Target, heavy metal-associated isoprenylated plant protein 47 from commelinids (possibly a single domain): MKKEVVIKVQMNCDKCRRKAMKLAASADGVDSVKIDGEDKNQLVVVGEGVDPVILTGILRKKIGSSDIVKVEEKKKDDGEKKSEEPKIEPIAWYHYTPECCA

Starting design, an 85-residue helical minibinder: SAIKILVKEFVKFAVDVVEEEEGKKISKEQREEIEKLMEEFAKELEENGAHDSEDYKEKIRKATGGNELLTKKLIEVMEDLIDLA

Structure prediction before any mutation:
């Protein structure tokens, strides 16, 4: 069963964003990764057996503040899934601390 | 492999960053040429391990038509893929 996991990550430079993608792509079961979001602050990971909690923990340790935004089962176009609908507001919870860009 | 997963997305990301900074679109033909070149590099990297990156740096410079910023960003992508291998 494939999942789409969207994680909001504190990433202040393009090198940090590539590092986040490298960490995600190295995780077991990942089929694809990409950066999304207007401020390029969301990491989208698709794969089978992806553990969103473990991946977020790795990102918090190596990149910056990270929170799971969405976890959705991906299926062939044979059904609509109701996603968890957390209300994600534009927030000032991240004061940029560019640890990977230092 | 992680390299195969990443190469196309890293190239897409690099091009998007350059388009944003320069305020100009990279042509579809140029984007496709660059993607093909970087995918060839990634395949050779996976198959042969360490690879002579200087040859590919020149190929990148040619493929970008001398775009200095895009060439720099793509070389950074190449280095990140090598580090991953």
């Amino acid at each position: 069963m494939k999942k789409e996991v969207v994680i909001k990550v504190q990433m202040n430079c393009d090198k940090c964003r590539r590092k986040a993608m490298k960490l995600a792509a190295s995780a077991d079961g990942v089929d694809s990764v990409k950066i999304d979001g207007e401020d390029k602050n969301q990491l989208v990971v698709v794969g089978e057996g992806v553990d969103p909690v473990i991946l977020t923990g790795i990102l918090r340790k190596k990149i910056g503040s990270s929170d799971i935004v969405k976890v959705e089962e991906k299926k062939k176009d044979d059904g609509e899934k109701k996603s968890e609908e957390p209300k994600i507001e534009p927030i000032a919870w991240y004061h940029y601390t560019p640890e990977c860009c230092a | 492999s992680a390299i195969k997963i990443l190469v196309k997305e890293f190239v897409k990301f690099a091009v998007d960053v350059v388009e944003e900074e320069e305020g100009k679109k990279i042509s579809k033909e140029q984007r496709e040429e660059i993607e093909k070149l970087m995918e060839e590099f990634a395949k050779e990297l996976e198959e042969n391990g360490a690879h002579d990156s200087e040859d590919y740096k020149e190929k990148i410079r040619k493929a970008t038509g001398g775009n200095e910023l895009l060439t720099k960003k793509l070389i950074e992508v190449m280095e990140d893929l090598i580090d991953l291998a």

The site on the target spans a helical face (D14, K15, R17, R18, M21, K22, A25, S26), a neighbouring strand (D31 to I35) and the loop residue K40. Binder helix 1 lies across the helix and strand, while acidic residues of helix 4 face the target's R18 and K22. All structures and binding effects here are computed, and none has been tested experimentally. Each trial is compared with the best design so far, the incumbent, and swaps always refer to the binder.

## Trial 1

Combining L6->M, F13->T, V17->A and D80->T gives a far poorer predicted binder. The variant has no reliable placement, so its contacts are unknown. In the incumbent, L6 and F13 flank the target's M21, V17 meets D14, and D80 pairs with R18 and K22. Giving up both nonpolar bulk and charge may be too costly.

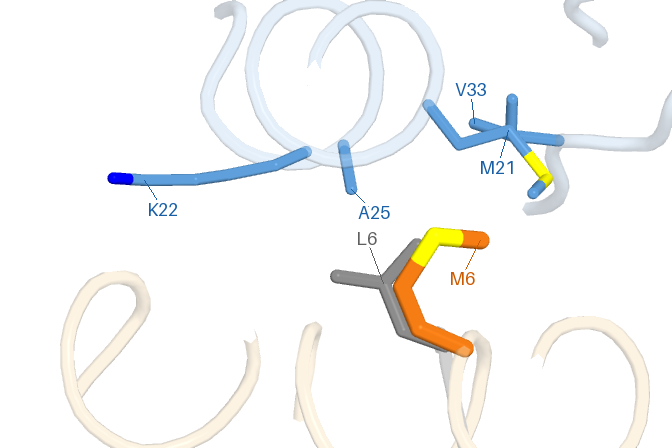
L6->M near target M21, K22 and A25, with the old side chain gray, the new one orange and target residues blue. Dashes in these pictures mark polar contacts in a single prediction; a bond that most other predictions lack is treated as absent in the text.

## Trial 2

I5->V, L6->I, E9->R and E20->Y, all in helix 1, are expected to reduce affinity sharply. No dependable pose emerges. I5 and L6 originally share the target's A25, and E9 rests against K34, which an arginine could repel.

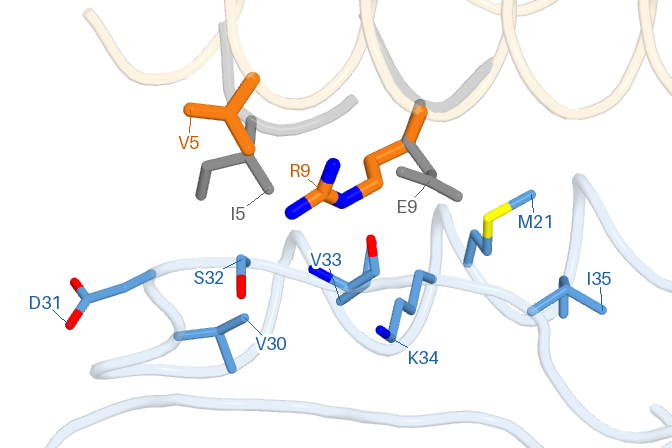
E9->R and I5->V by target M21 and V30 to I35, overlaid on the earlier pose.

## Trial 3

With V17->A, K73->R, E76->K and D83->I, the modelled interaction gets much weaker, and the binder's position is uncertain. Arginine preserves the charge with which K73 meets the target's D14. However, E76 and D83 had formed salt bridges to R18 and K22, so helix 4 probably suits this basic patch less well.

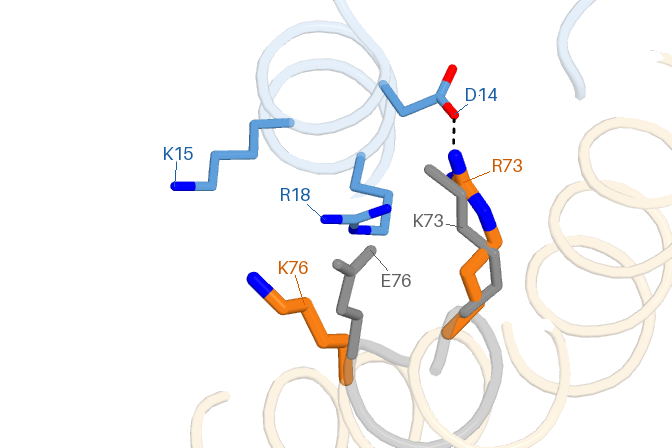
K73->R and E76->K near target D14, K15 and R18.

## Trial 4

I3->L, F13->L, V17->S and E39->M are together predicted to stabilize the complex. L13 stays against the target's D14 and R17 but gives up the phenylalanine's reach to M21, I35 and K40. S17 hydrogen-bonds to D14, plausibly a better partner for a carboxylate than valine. E9 gains contact with M21, while K73 loses its salt bridge to D14. Positions 3 and 39 make no lasting target contact. All four swaps enter the incumbent, with their individual contributions unresolved.

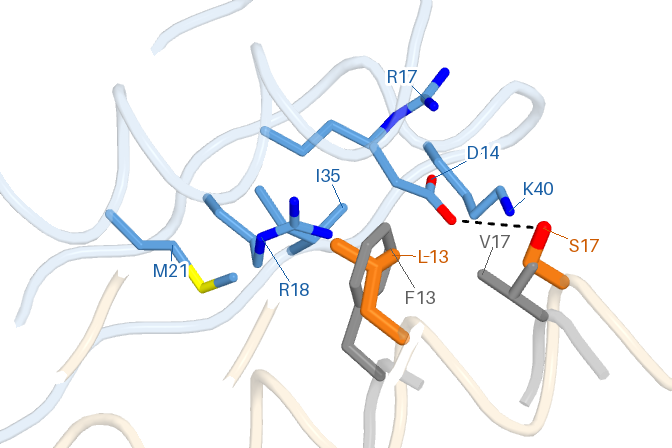
F13->L and V17->S with target D14, R17, M21, I35 and K40.

## Trial 5

The variant carrying I5->E, E9->P, F10->A and V77->F is expected to be a much weaker binder. F10 had covered the target's R18, M21 and K22, whereas alanine only grazes M21. E5 loses S32 and sits by the like-charged D31. P9 trades K34 for V33 and may distort helix 1. F77, like valine, hardly reaches R18, and the D80 bridge to K22 disappears.

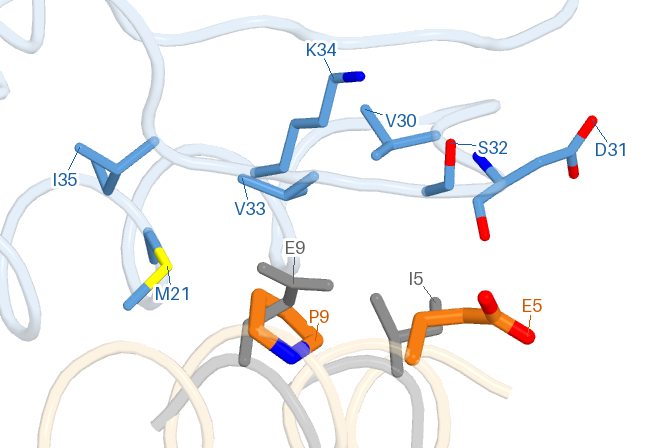
I5->E and E9->P beside target M21 and D31 to K34.

## Trial 6

E9->M, D80->W, D83->W and L84->Y are predicted to destabilize the complex severely. No credible binding mode remains. The swaps remove acids facing the target's K34, R18 and K22, and place large aromatic rings where they may crowd K22.

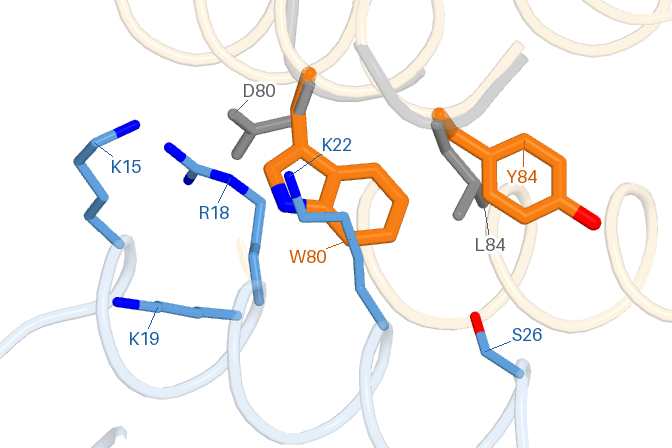
D80->W and L84->Y near target R18 and K22, superposed on the earlier pose.

## Trial 7

Pairing E9->D with E20->L makes the modelled interaction far weaker. Aspartate keeps the charge and the contact with the target's M21, but the shorter side chain no longer reaches K34. L20 forfeits the glutamate's salt bridge to K40. I5 also comes away from D31 and S32, suggesting a looser fit along the strand.

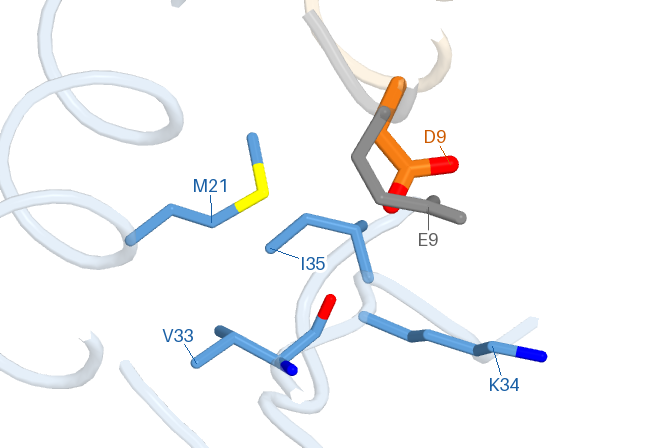
E9->D with target M21, V33, K34 and I35.

## Trial 8

L13->I with V77->I yields a poorer predicted binder. I13 retains the target's D14 but exchanges R17 for M21, while position 77 remains at the fringe of R18. The visible change is thus at position 13, although the contacts do not clearly explain the decline.

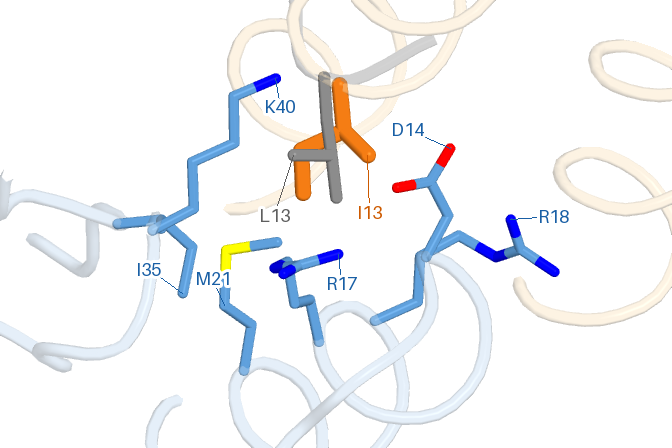
L13->I among target D14, R17 and M21.

## Trial 9

A2->V, L6->I, L13->V and L84->F leave predicted affinity about the same. V2 and F84 keep the target's A25 and K22, respectively. I6 only skims the surface that leucine covered, V13 exchanges R17 for I35, and D80 loses its bridge to K22. A new hydrogen bond from E9 to the I35 backbone may offset these losses. The incumbent stays.

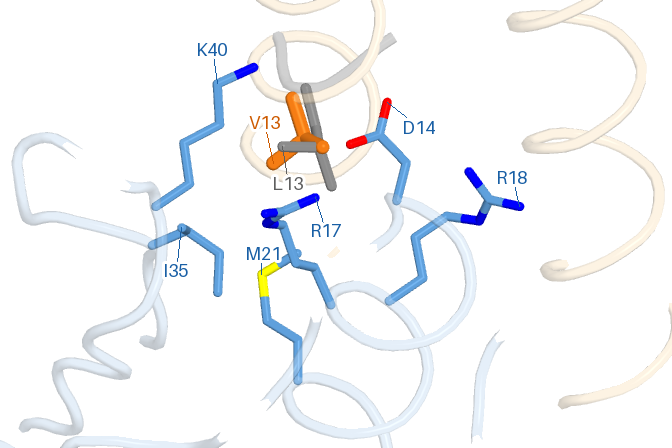
L13->V near target D14, R17 and I35.

## Trial 10

After I5->L and E20->I, the modelled interaction is essentially unchanged, and the incumbent is retained. L5 still touches the target's D31 but not S32, and I20 loses the salt bridge to K40. That bridge appears dispensable, which points indirectly to E9->D as the costlier swap in trial 7.

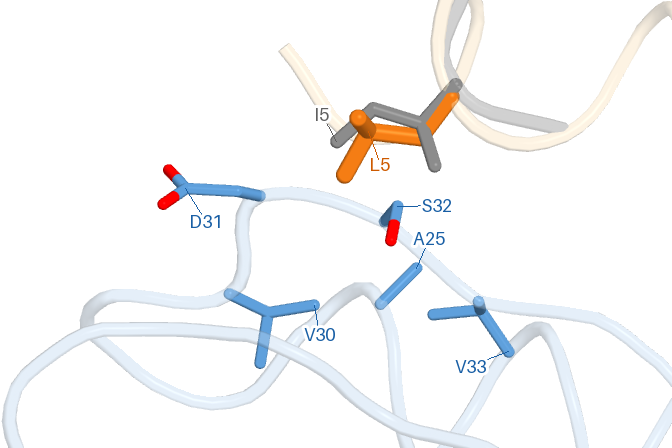
I5->L beside target D31 and S32.

## Trial 11

A2->I and L84->A are expected to enhance affinity. The larger I2 extends from the target's A25 to S26, covering more of the end of the helix. A84 still meets K22 despite its small size, and D80 now also rests against R18. Added coverage, a closer approach of helix 4, or both could account for the gain. Both swaps are carried forward.

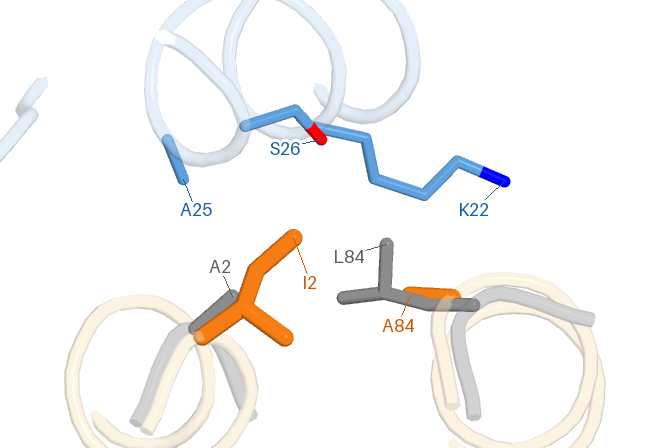
A2->I and L84->A with target K22, A25 and S26.

## Trial 12

The design with I5->N and F10->M is expected to be a weaker binder. N5 keeps the target's S32 and hydrogen-bonds to the V33 backbone, but gives up isoleucine's packing on D31 and V33. M10 retains R18 and K22 but loses M21. I2 gains S32, while D80 lies less closely against R18. The new hydrogen bond apparently cannot repay the lost packing.

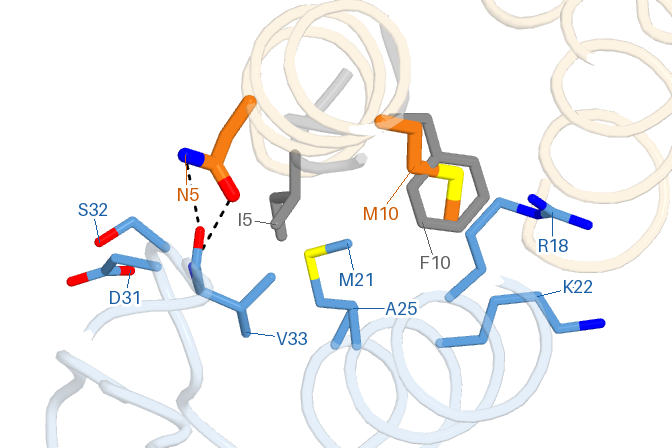
I5->N and F10->M near target R18, M21, K22 and D31 to V33.

## Trial 13

L13->Q plus D83->W is predicted to destabilize the complex markedly. Q13 stays on the target's D14 and hydrogen-bonds to R18, but leaves R17. W83 replaces a salt bridge to K22 with a glancing contact. Either the polar residue at 13 or the missing charge at 83 could be responsible.

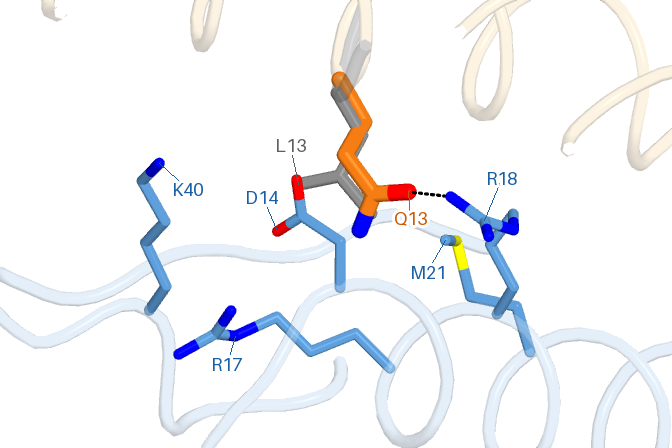
L13->Q with target D14, R17 and R18.

## Trial 14

L6->F, E9->D, S17->Y and E76->R produce a much poorer predicted binder, which cannot be placed with confidence. The rings may be too large for the spaces at the target's M21 and D14, where L6 and S17 fit. Position 9 is shortened again, and R76 puts a positive charge where glutamate paired with R18.

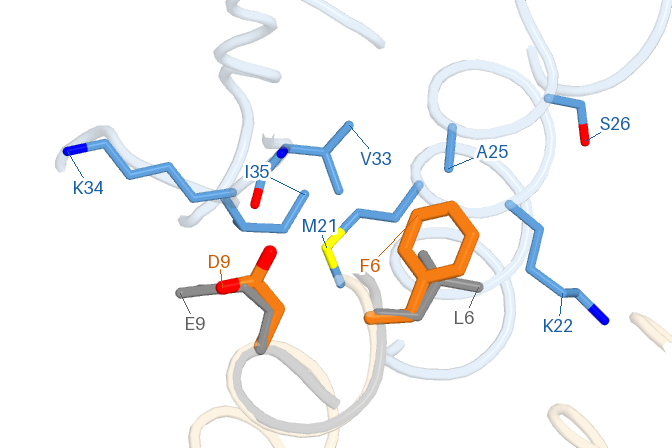
L6->F and E9->D by target M21, K22, A25 and K34, laid over the earlier pose.

## Trial 15

I5->V, L6->V, E9->S and L13->Q are expected to reduce affinity greatly. V5 keeps the strand contacts and adds the target's A25, but V6 merely brushes M21, K22, A25 and V33. S9 loses K34 and hydrogen-bonds to the V33 backbone, while Q13 bonds to D14 and R18. The S17 bond to D14 and the D80 bridge to K22 both vanish. Again, new polar contacts seem a poor substitute for packing.

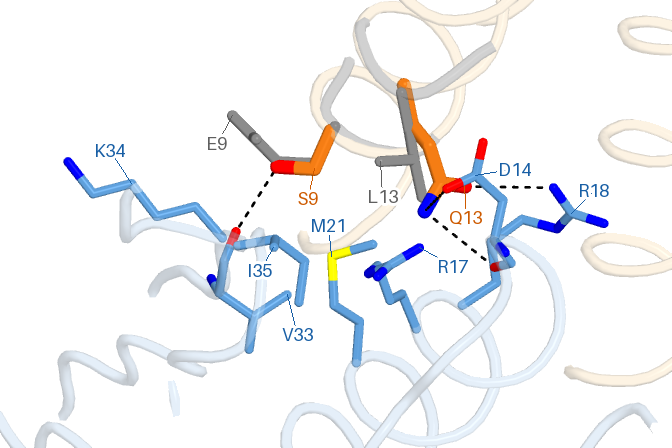
L13->Q and E9->S near target D14, R18, M21, V33 and K34.

## Trial 16

With K4->M, K24->R, E29->R and K73->R, the modelled interaction gets stronger. None of these positions contacts the target consistently, before or after, and E76 even loses its salt bridge to the target's R18. The contacts therefore do not explain the gain, which might arise within the binder's own fold. This variant becomes the incumbent.

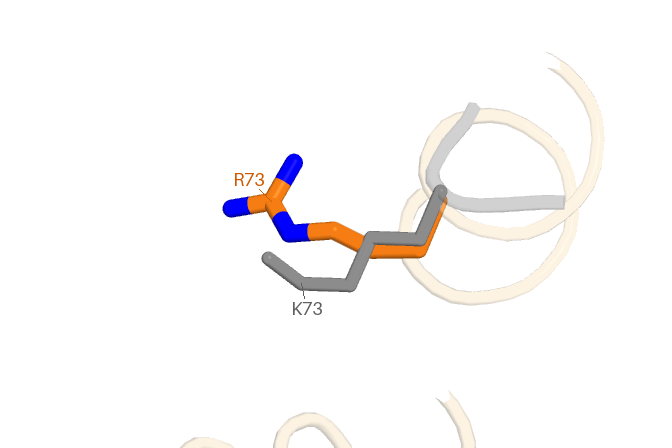
K73->R, with no target residue near enough to be drawn.

## Trial 17

E9->T together with L13->A is expected to give a far weaker binder, and no trustworthy pose is found. E9 had spanned the target's M21 and K34, and L13 had covered D14 and R17. Shortening both probably leaves the middle of helix 1 with too little to rest on.

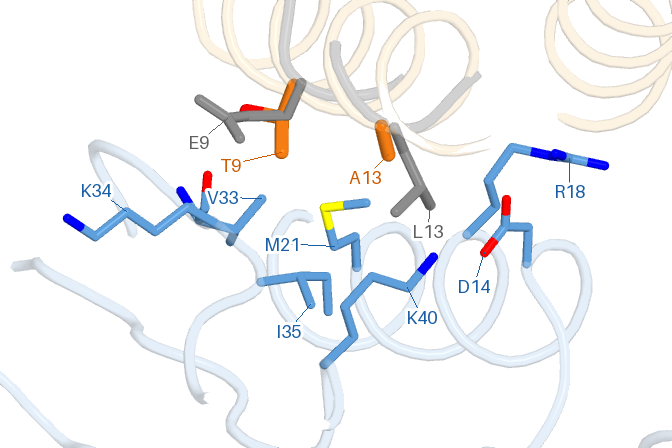
L13->A and E9->T near target D14, M21 and K34, superposed on the earlier pose.

## Trial 18

I5->H, S17->Q, E76->W and D80->Q are predicted to destabilize the complex greatly, leaving its geometry unresolved. In the incumbent, D80 forms salt bridges with the target's K15, R18 and K22, which neutral glutamine cannot reproduce. The fit of I5 on the strand and the S17 bond to D14 are also at risk, whereas E76 was already marginal.

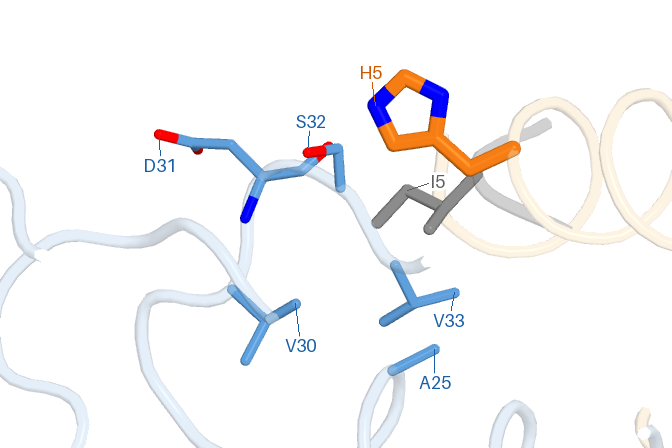
I5->H beside target D31, S32 and V33, overlaid on the earlier pose.

## Trial 19

The combination of I2->Q, L6->H, F10->W and L13->F is a far poorer predicted binder with no settled pose. Polar side chains replace aliphatic ones around the target's A25, and larger rings may crowd the surface from D14 to K22. The starting design accommodated F13, so that swap alone is unlikely to explain the lost pose.

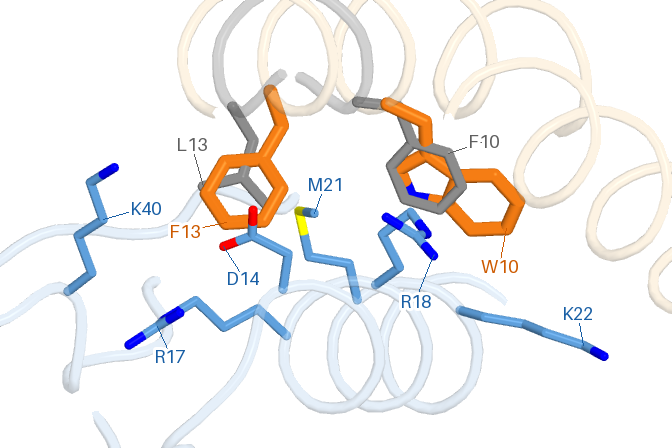
L13->F and F10->W among target D14, R17, R18, M21 and K22.

## Final design and target preferences

The best design comes from trial 16 and includes the swaps from trials 4 and 11. It is a far better predicted binder than the starting design, and its interface is modelled with confidence.

Final sequence: SILMILVKEFVKLAVDSVEEEEGRKISKRQREEIEKLMMEFAKELEENGAHDSEDYKEKIRKATGGNELLTKRLIEVMEDLIDAA

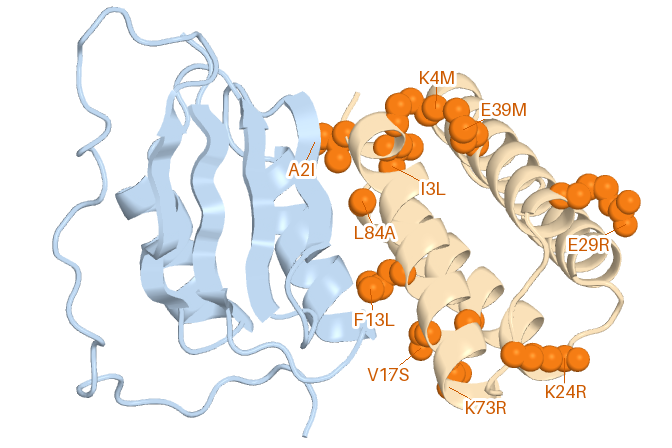
The final complex, with the target pale blue, the binder pale orange and side chains that differ from the start as orange spheres.

Because swaps were tested in groups, preferences at single positions are inferences. The predictions favor a largely nonpolar face on binder helix 1: isoleucine at 2 over the target's A25 and S26, isoleucine or leucine at 5 against the strand, and L6 and F10 around M21 and K22. They also favor a long acid at 9 reaching K34, leucine at 13 against D14 and R17, and a small hydrogen-bond donor at 17 for D14.

On helix 4, the predictions favor acidic D80 and D83 facing the target's basic patch of K15, R18 and K22, while alanine suffices at 84. The salt bridges from binder positions 20, 73 and 76 appear expendable. Changes to avoid include shortening E9, trading helix 1 packing for polar side chains, removing the charges at 80 and 83, and adding bulky rings at 6, 17, 80 or 83.